Engineer: The target is a flagellar protein from Bacillaceae: MSQRNIDIAPQTWDKIAHKAIEANKMGVTEALFITANAALIVSTENNKVITVMDRDEATSQIFTKINGTIIIDK

The starting nanobody, numbered sequentially along the chain: QVQLQESGGGLVQAGGSLRLSCAASGSTSSINAMGWYRQAPGKQRELLASINSGGSTDYADSVKDRFTISRDNAKNTVYLQINSLKPEDTAVYYCNSLRYGSEGFWIDYWGQGTQVTVSS

Computed backbone of the complex, before any changes:
Amino acid sequence: MSQRNIDIAPQTWDKIAHKAIEANKMGVTEALFITANAALIVSTENNKVITVMDRDEATSQIFTKINGTIIIDK
Amino acid sequence: QVQLQESGGGLVQAGGSLRLSCAASGSTSSINAMGWYRQAPGKQRELLASINSGGSTDYADSVKDRFTISRDNAKNTVYLQINSLKPEDTAVYYCNSLRYGSEGFWIDYWGQGTQVTVSS
């Protein structure tokens, strides 16, 4: 078990995928997703999660390549 | 590998209702989630509702009081009940499906769409 104890519920994955699709239609190519317990960098043009981190790890990061941010309440 | 066919669109008076259907065929056991989108002329395609294999649903705020997504697993079919229709609901309605991969990716499949036209 890694120090990254990150669980993302199936319904949260559904939201991430659907919102990534919607964001891509708006011209987003790389997005920051914020969920209740995680931050994710998602390539909306490649339909792929690039990085997953917990919220504590995310506080030490500077996100320089994203052109969209999506907040998911759960 | 997944084929999606929408149906149930048409011309309806404002205040009316329609039930849209999306029949899935092919590799249907690989479907993790399905969703309904719409696109009006000159507008971006927007997500309306989704349902996953566990039955969990989600809705866009703009439609959550009027639209209902449901599923018939025996028929591999997802429905969108659209009530209290308004002229601004006029659009092509698209069904999609998602399959999740092992490395945090997804594949999306789309139907051809069904036209809904709401007259005033």
């Amino acid at each position: 078990m890694s120090q990254r104890n990150i669980d993302i519920a199936p319904q949260t994955w559904d939201k991430i995928a659907h919102k990534a699709i919607e964001a891509n239609k708006m011209g987003v190519t790389e997005a920051l997703f914020i969920t209740a317990n995680a931050a994710l960098i998602v390539s909306t043009e490649n339909n792929k999660v690039i990085t997953v981190m917990d919220r504590d790890e995310a506080t030490s990061q500077i996100f320089t390549k994203i052109n969209g941010t999506i907040i998911i309440d759960k | 590998q997944v084929q999606l066919q929408e149906s149930g669109g048409g011309l309806v008076q404002a205040g009316g209702s329609l039930r849209l259907s999306c029949a899935a065929s092919g590799s249907t056991s690989s479907i993790n989630a399905m969703g309904w989108y719409r696109q009006a002329p000159g507008k971006q395609r927007e997500l309306l509702a989704s349902i996953n294999s566990g039955g969990s649903t989600d809705y866009a705020d703009s439609v959550k009081d009027r639209f209902t997504i449901s599923r018939d697993n025996a028929k591999n079919t997802v429905y969108l009940q659209i009530n209290s229709l308004k002229p601004e609901d006029t659009a092509v309605y698209y069904c999609n499906s998602l399959r999740y991969g092992s490395e945090g990716f997804w594949i999306d499949y789309w139907g051809q769409g069904t036209q809904v036209t709401v007259s005033s």

Analyst: Every structure here, and every gain or loss in binding, is a computational estimate rather than a measurement.

Engineer: Do alanine in place of Gly104 and asparagine in place of Asp108, both in the binder's CDR3, enhance binding?

Analyst: No, predicted binding falls far below that of the template, our best design so far. Gly104 makes a backbone-to-backbone hydrogen bond with target Val49, while Asp108 touches target Ile21 and hydrogen-bonds to Asn47. The mutant has no reliable pose, and neither mutation can be singled out.

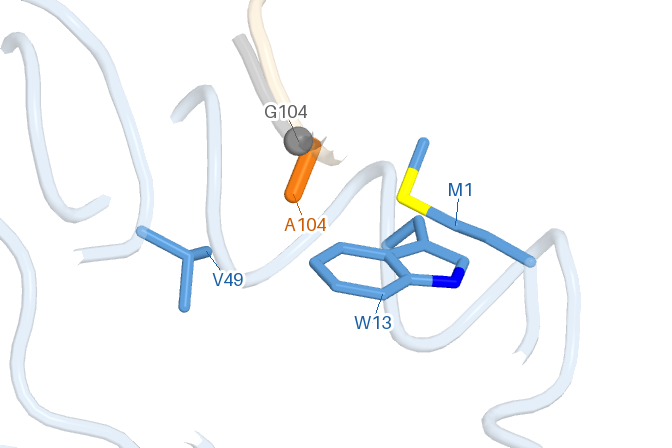
Alanine in place of Gly104 near target Trp13 and Val49, with the old side chain gray, the new orange and target residues blue. These views use one predicted model apiece and draw its polar contacts as dashes; a bond that most other predictions lack is treated as absent in the text.

Engineer: What happens to binding with histidine in place of Trp106, in CDR3?

Analyst: It is predicted to get much weaker. Trp106 lies against target Ala17, Ala20, Val42, Asn47 and Lys48, and hydrogen-bonds to Asn47. The mutant's placement is uncertain; a smaller, more polar ring probably cannot fill that largely hydrophobic site.

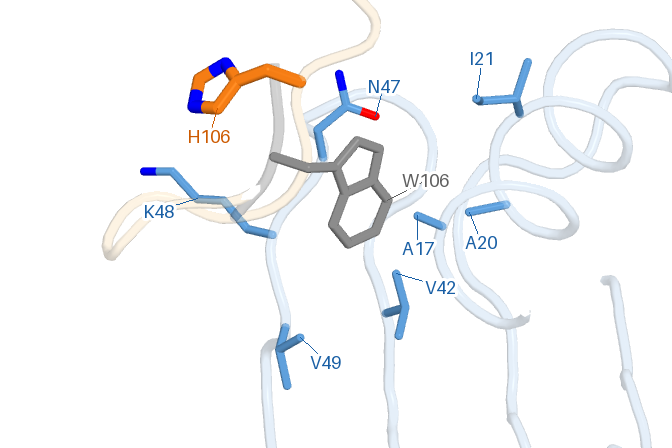
Histidine in place of Trp106 among target Ala17, Ala20, Val42 and Asn47.

Engineer: Say whether glutamate in place of Asp58, in CDR2, with asparagine in place of Tyr100, in CDR3, raises binding.

Analyst: It doesn't; predicted binding drops sharply. Asp58 rests against target Lys15, and Tyr100 covers target Trp13 and Asp14, hydrogen-bonding to the latter. No dependable pose emerges. Glutamate keeps the charge, so the lost ring is a plausible but unproven cause.

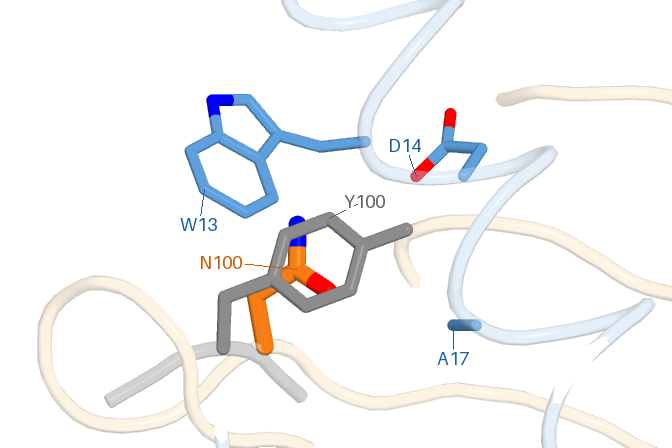
Asparagine in place of Tyr100 beside target Trp13, Asp14 and Ala17.

Engineer: In the model, does aspartate in place of Tyr100 tighten or loosen the complex?

Analyst: It loosens the modelled complex greatly, leaving the docking unresolved. This mutation stands alone, so the position matters. Aspartate presumably lacks tyrosine's reach and packing surface, and target Asp14 may also repel it.

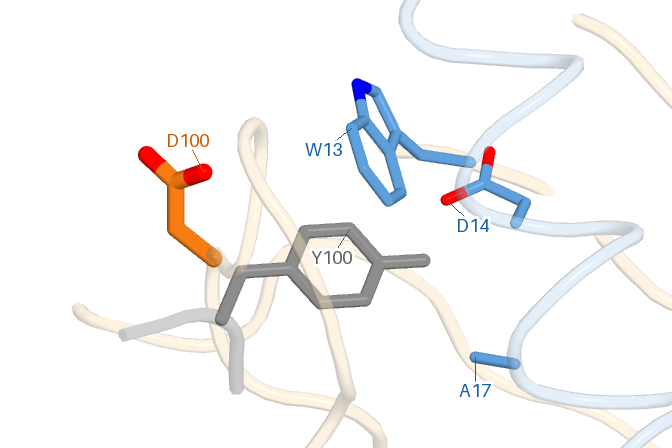
Aspartate in place of Tyr100, overlaid on the template's pose near target Trp13 and Asp14.

Engineer: Describe the change in predicted affinity from phenylalanine in place of Gly35, in CDR1, and tyrosine in place of Asn96, in CDR3.

Analyst: Predicted affinity falls steeply. Both original residues graze target His18, and Asn96 also brushes Ile21. The mutant finds no convincing pose, perhaps because those light contacts leave too little space for two rings.

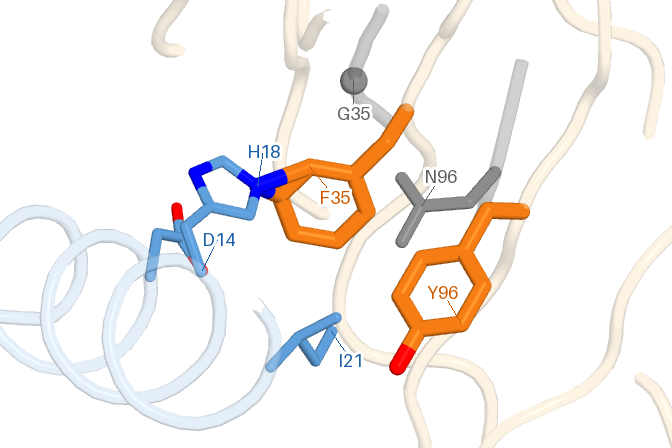
Phenylalanine in place of Gly35 and tyrosine in place of Asn96 near target His18 and Ile21.

Engineer: Phenylalanine in place of Leu98, in CDR3: good idea or bad for binding?

Analyst: Bad, by prediction; binding drops a long way. Leu98 sits against target His18, whereas the mutant cannot be placed with confidence. Both side chains are hydrophobic, so size or shape is the likely problem.

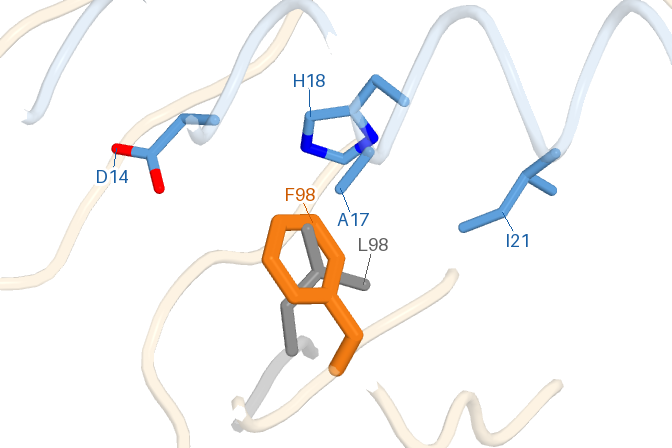
Phenylalanine in place of Leu98 beside target Ala17, His18 and Ile21.

Engineer: Does tyrosine in place of Leu98 enhance binding?

Analyst: No, it greatly reduces predicted binding, again without a trustworthy pose. Adding a hydroxyl offers no rescue, suggesting that the space beside target His18 suits branched leucine better than a flat ring.

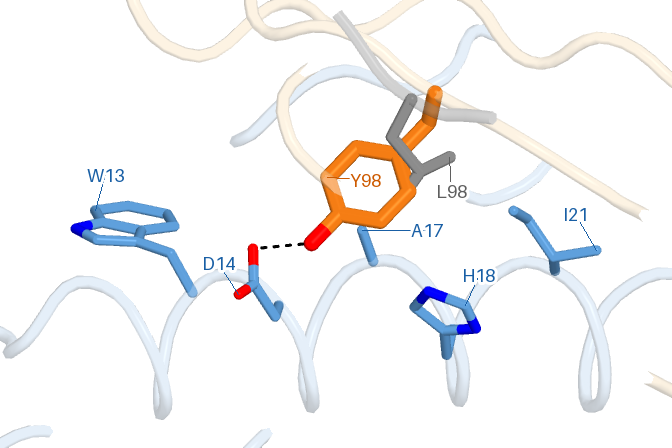
Tyrosine in place of Leu98 near target Asp14, Ala17 and His18.

Engineer: What happens with threonine in place of Ser50, in CDR2, and aspartate in place of Gly104?

Analyst: Predicted binding gets weaker. Ser50 contacts target His18, and Gly104 pairs with the backbone of target Val49. The new arrangement is uncertain. An extra methyl might crowd the histidine, or a charge might sit poorly beside the valine.

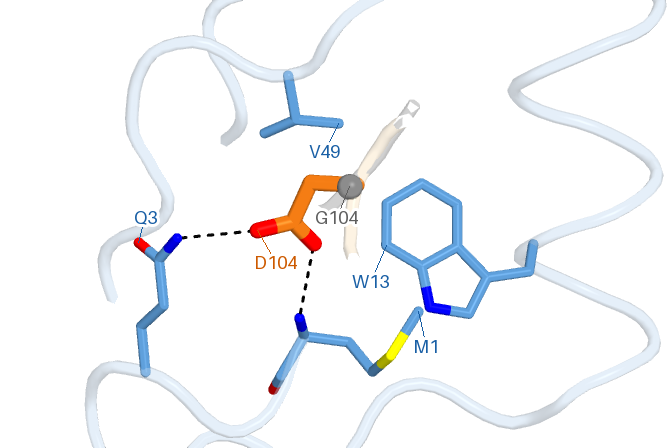
Aspartate in place of Gly104 near target Gln3, Trp13 and Val49.

Engineer: Say whether lysine in place of Asp58 with histidine in place of Tyr100 raises binding.

Analyst: It doesn't; predicted binding is much lower, with no settled pose. Lysine could repel target Lys15, and histidine may be too short to reproduce tyrosine's contacts with target Trp13 and Asp14.

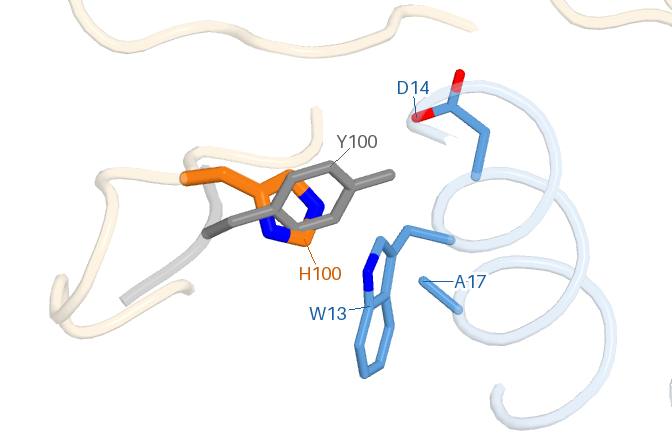
Histidine in place of Tyr100, overlaid on the template's pose beside target Trp13 and Asp14.

Engineer: Does asparagine in place of Phe105, in CDR3, tighten or loosen the modelled complex?

Analyst: It tightens the modelled complex, and this mutant becomes the template. Phe105 only skims target Asn47 and Lys48, while asparagine settles against Lys48. A small polar side chain may suit this polar edge better than a barely used ring.

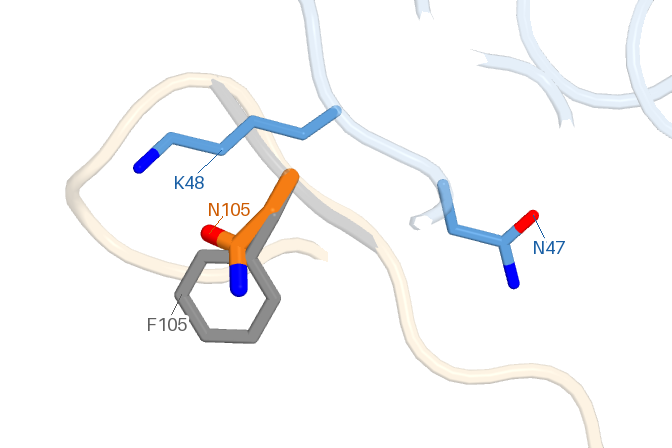
Asparagine in place of Phe105 beside target Asn47 and Lys48.

Engineer: Describe the change in predicted affinity from arginine in place of Gly35 and glutamate in place of Gly104.

Analyst: Predicted affinity falls far below the new template's. The binder's glycines lie by target His18 and Val49 respectively, and no credible pose survives their replacement. Either long, charged side chain could be hard to accommodate.

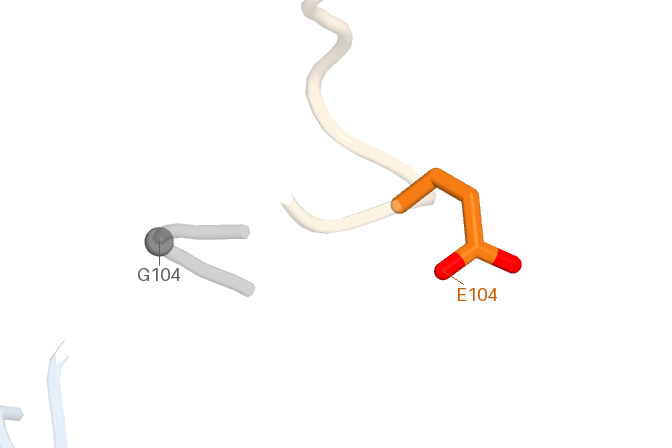
Glutamate in place of Gly104, overlaid on the template's pose, with no target residue close enough to draw.

Engineer: Asparagine in place of Asp58 with arginine in place of Asn96: good idea or bad?

Analyst: Bad in the model; binding drops heavily. In this template Asp58 just brushes target Lys15, and Asn96 grazes target His18 and Ile21. The mutant's pose is unclear, but lost charge attraction or crowding by arginine could contribute.

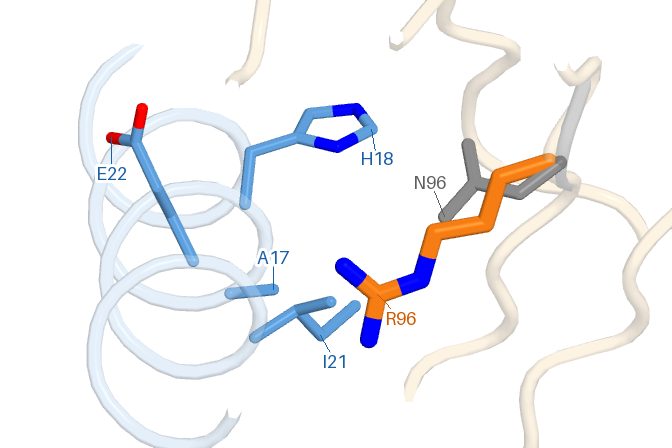
Arginine in place of Asn96, overlaid on the template's pose near target His18, Ile21 and Glu22.

Engineer: Does valine in place of Trp106 enhance binding?

Analyst: No, predicted binding is far weaker and the docking is in doubt. Valine is hydrophobic but probably too small to span target Ala17, Ala20 and Val42, and its side chain cannot hydrogen-bond to Asn47. As with histidine, size seems to matter.

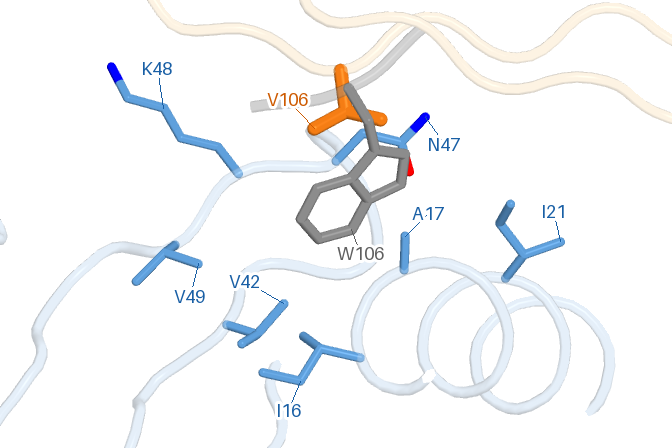
Valine in place of Trp106, overlaid on the template's pose among target Ala17, Val42 and Asn47.

Engineer: What happens with methionine in place of Tyr100 and lysine in place of Asn105?

Analyst: Predicted binding gets much weaker. Methionine touches target Trp13 and Ala17 but loses tyrosine's hydrogen bonds to Asp14, although binder Ala33 now contacts that aspartate. Lys105 still lies against target Lys48, bringing like charges together, and binder Glu103 loses its salt bridge to Lys48. Either disruption could be responsible.

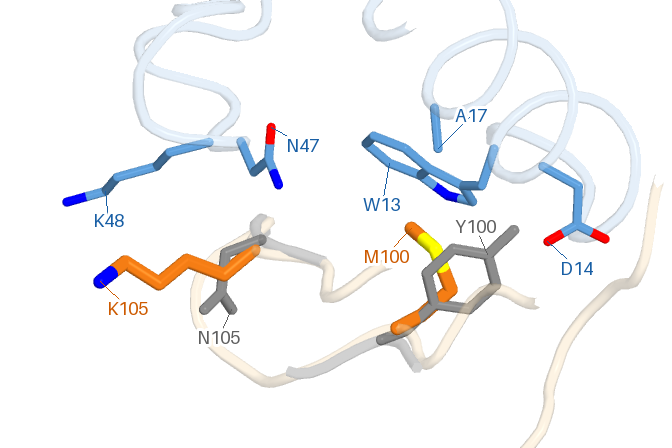
Methionine in place of Tyr100 and lysine in place of Asn105 near target Trp13, Asp14 and Lys48.

Engineer: Say whether tyrosine in place of Asn52, in CDR2, with glutamine in place of Asp58 raises binding.

Analyst: It doesn't; predicted binding falls drastically, with no reliable pose. Asn52 nestles against target Asp14 and hydrogen-bonds to it, a fit that bulky tyrosine may spoil. Glutamine also removes the negative charge near target Lys15.

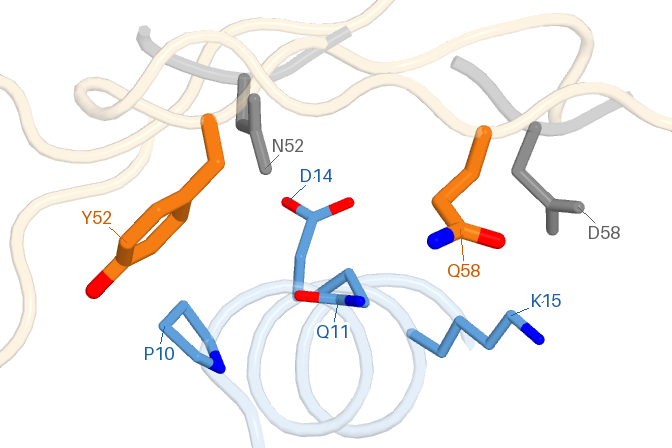
Tyrosine in place of Asn52 and glutamine in place of Asp58 near target Gln11, Asp14 and Lys15.

Engineer: Do phenylalanine in place of Asn105 and threonine in place of Ile107, in CDR3, tighten or loosen the modelled complex?

Analyst: They loosen it in the model. The restored phenylalanine trades packing against target Lys48 for glancing contacts with Asn46, Asn47 and Lys48, consistent with the earlier preference for asparagine. Neither residue at binder position 107 steadily touches the target, so contacts don't reveal threonine's share.

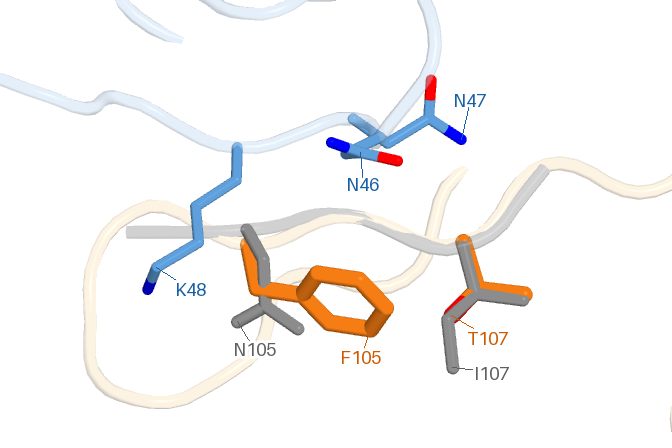
Phenylalanine in place of Asn105 and threonine in place of Ile107, with target Asn46, Asn47 and Lys48.

Engineer: Describe the change in predicted affinity from serine in place of Ala33, in CDR1, and leucine in place of Gly104.

Analyst: Predicted affinity rises, making this the template. Ala33 only grazes target Asp14 and His18, whereas serine hydrogen-bonds to His18. Leucine keeps the backbone bond to target Val49 and adds hydrophobic packing against it, so glycine is not essential there. Binder Leu98 also gains contact with target Ala17. Both mutations plausibly help, but neither is tested alone.

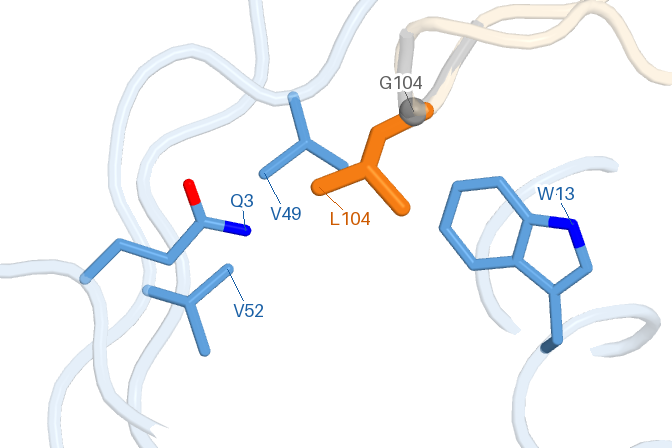
Leucine in place of Gly104 near target Trp13, Val49 and Val52.

Engineer: Which design is best overall?

Analyst: That last mutant, carrying Ser33, Leu104 and Asn105. It has a confidently modelled interface and far better predicted binding than the start: QVQLQESGGGLVQAGGSLRLSCAASGSTSSINSMGWYRQAPGKQRELLASINSGGSTDYADSVKDRFTISRDNAKNTVYLQINSLKPEDTAVYYCNSLRYGSELNWIDYWGQGTQVTVSS

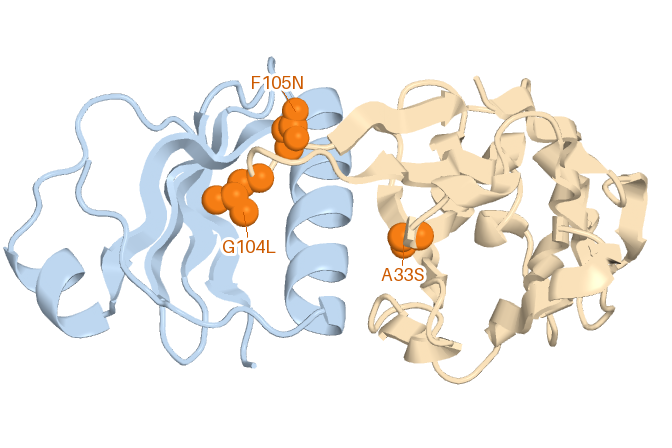
The final complex, with the target pale blue, the binder pale orange and side chains differing from the start as orange spheres.

Engineer: What does this target want from a binder?

Analyst: The predictions favor large aromatics at two binder positions: Trp106, between the target's helix and strands, and Tyr100, hydrogen-bonding to target Asp14 alongside binder Asn52. Around target His18 they favor compact residues: Leu98 for packing, Ser33 for a hydrogen bond, and Gly35, Ser50 and Asn96 left small. The binder's framework contributes too, with Tyr37 bonding to target His18 and Trp110 resting on target Ile21.

Along the target's strand, they favor hydrophobic Leu104 against Val49 and small, neutral Asn105 against Lys48. Acidic binder residues Asp58 and Glu103 pair with target Lys15 and Lys48, and binder Asp108 bonds to target Asn47.

Single mutations argue against shrinking binder residues 100 or 106, or placing phenylalanine or tyrosine at 98. Paired mutations argue more tentatively against bulk at 35, 52 or 96, charge at 104, lysine at 105 and removing the acid at 58.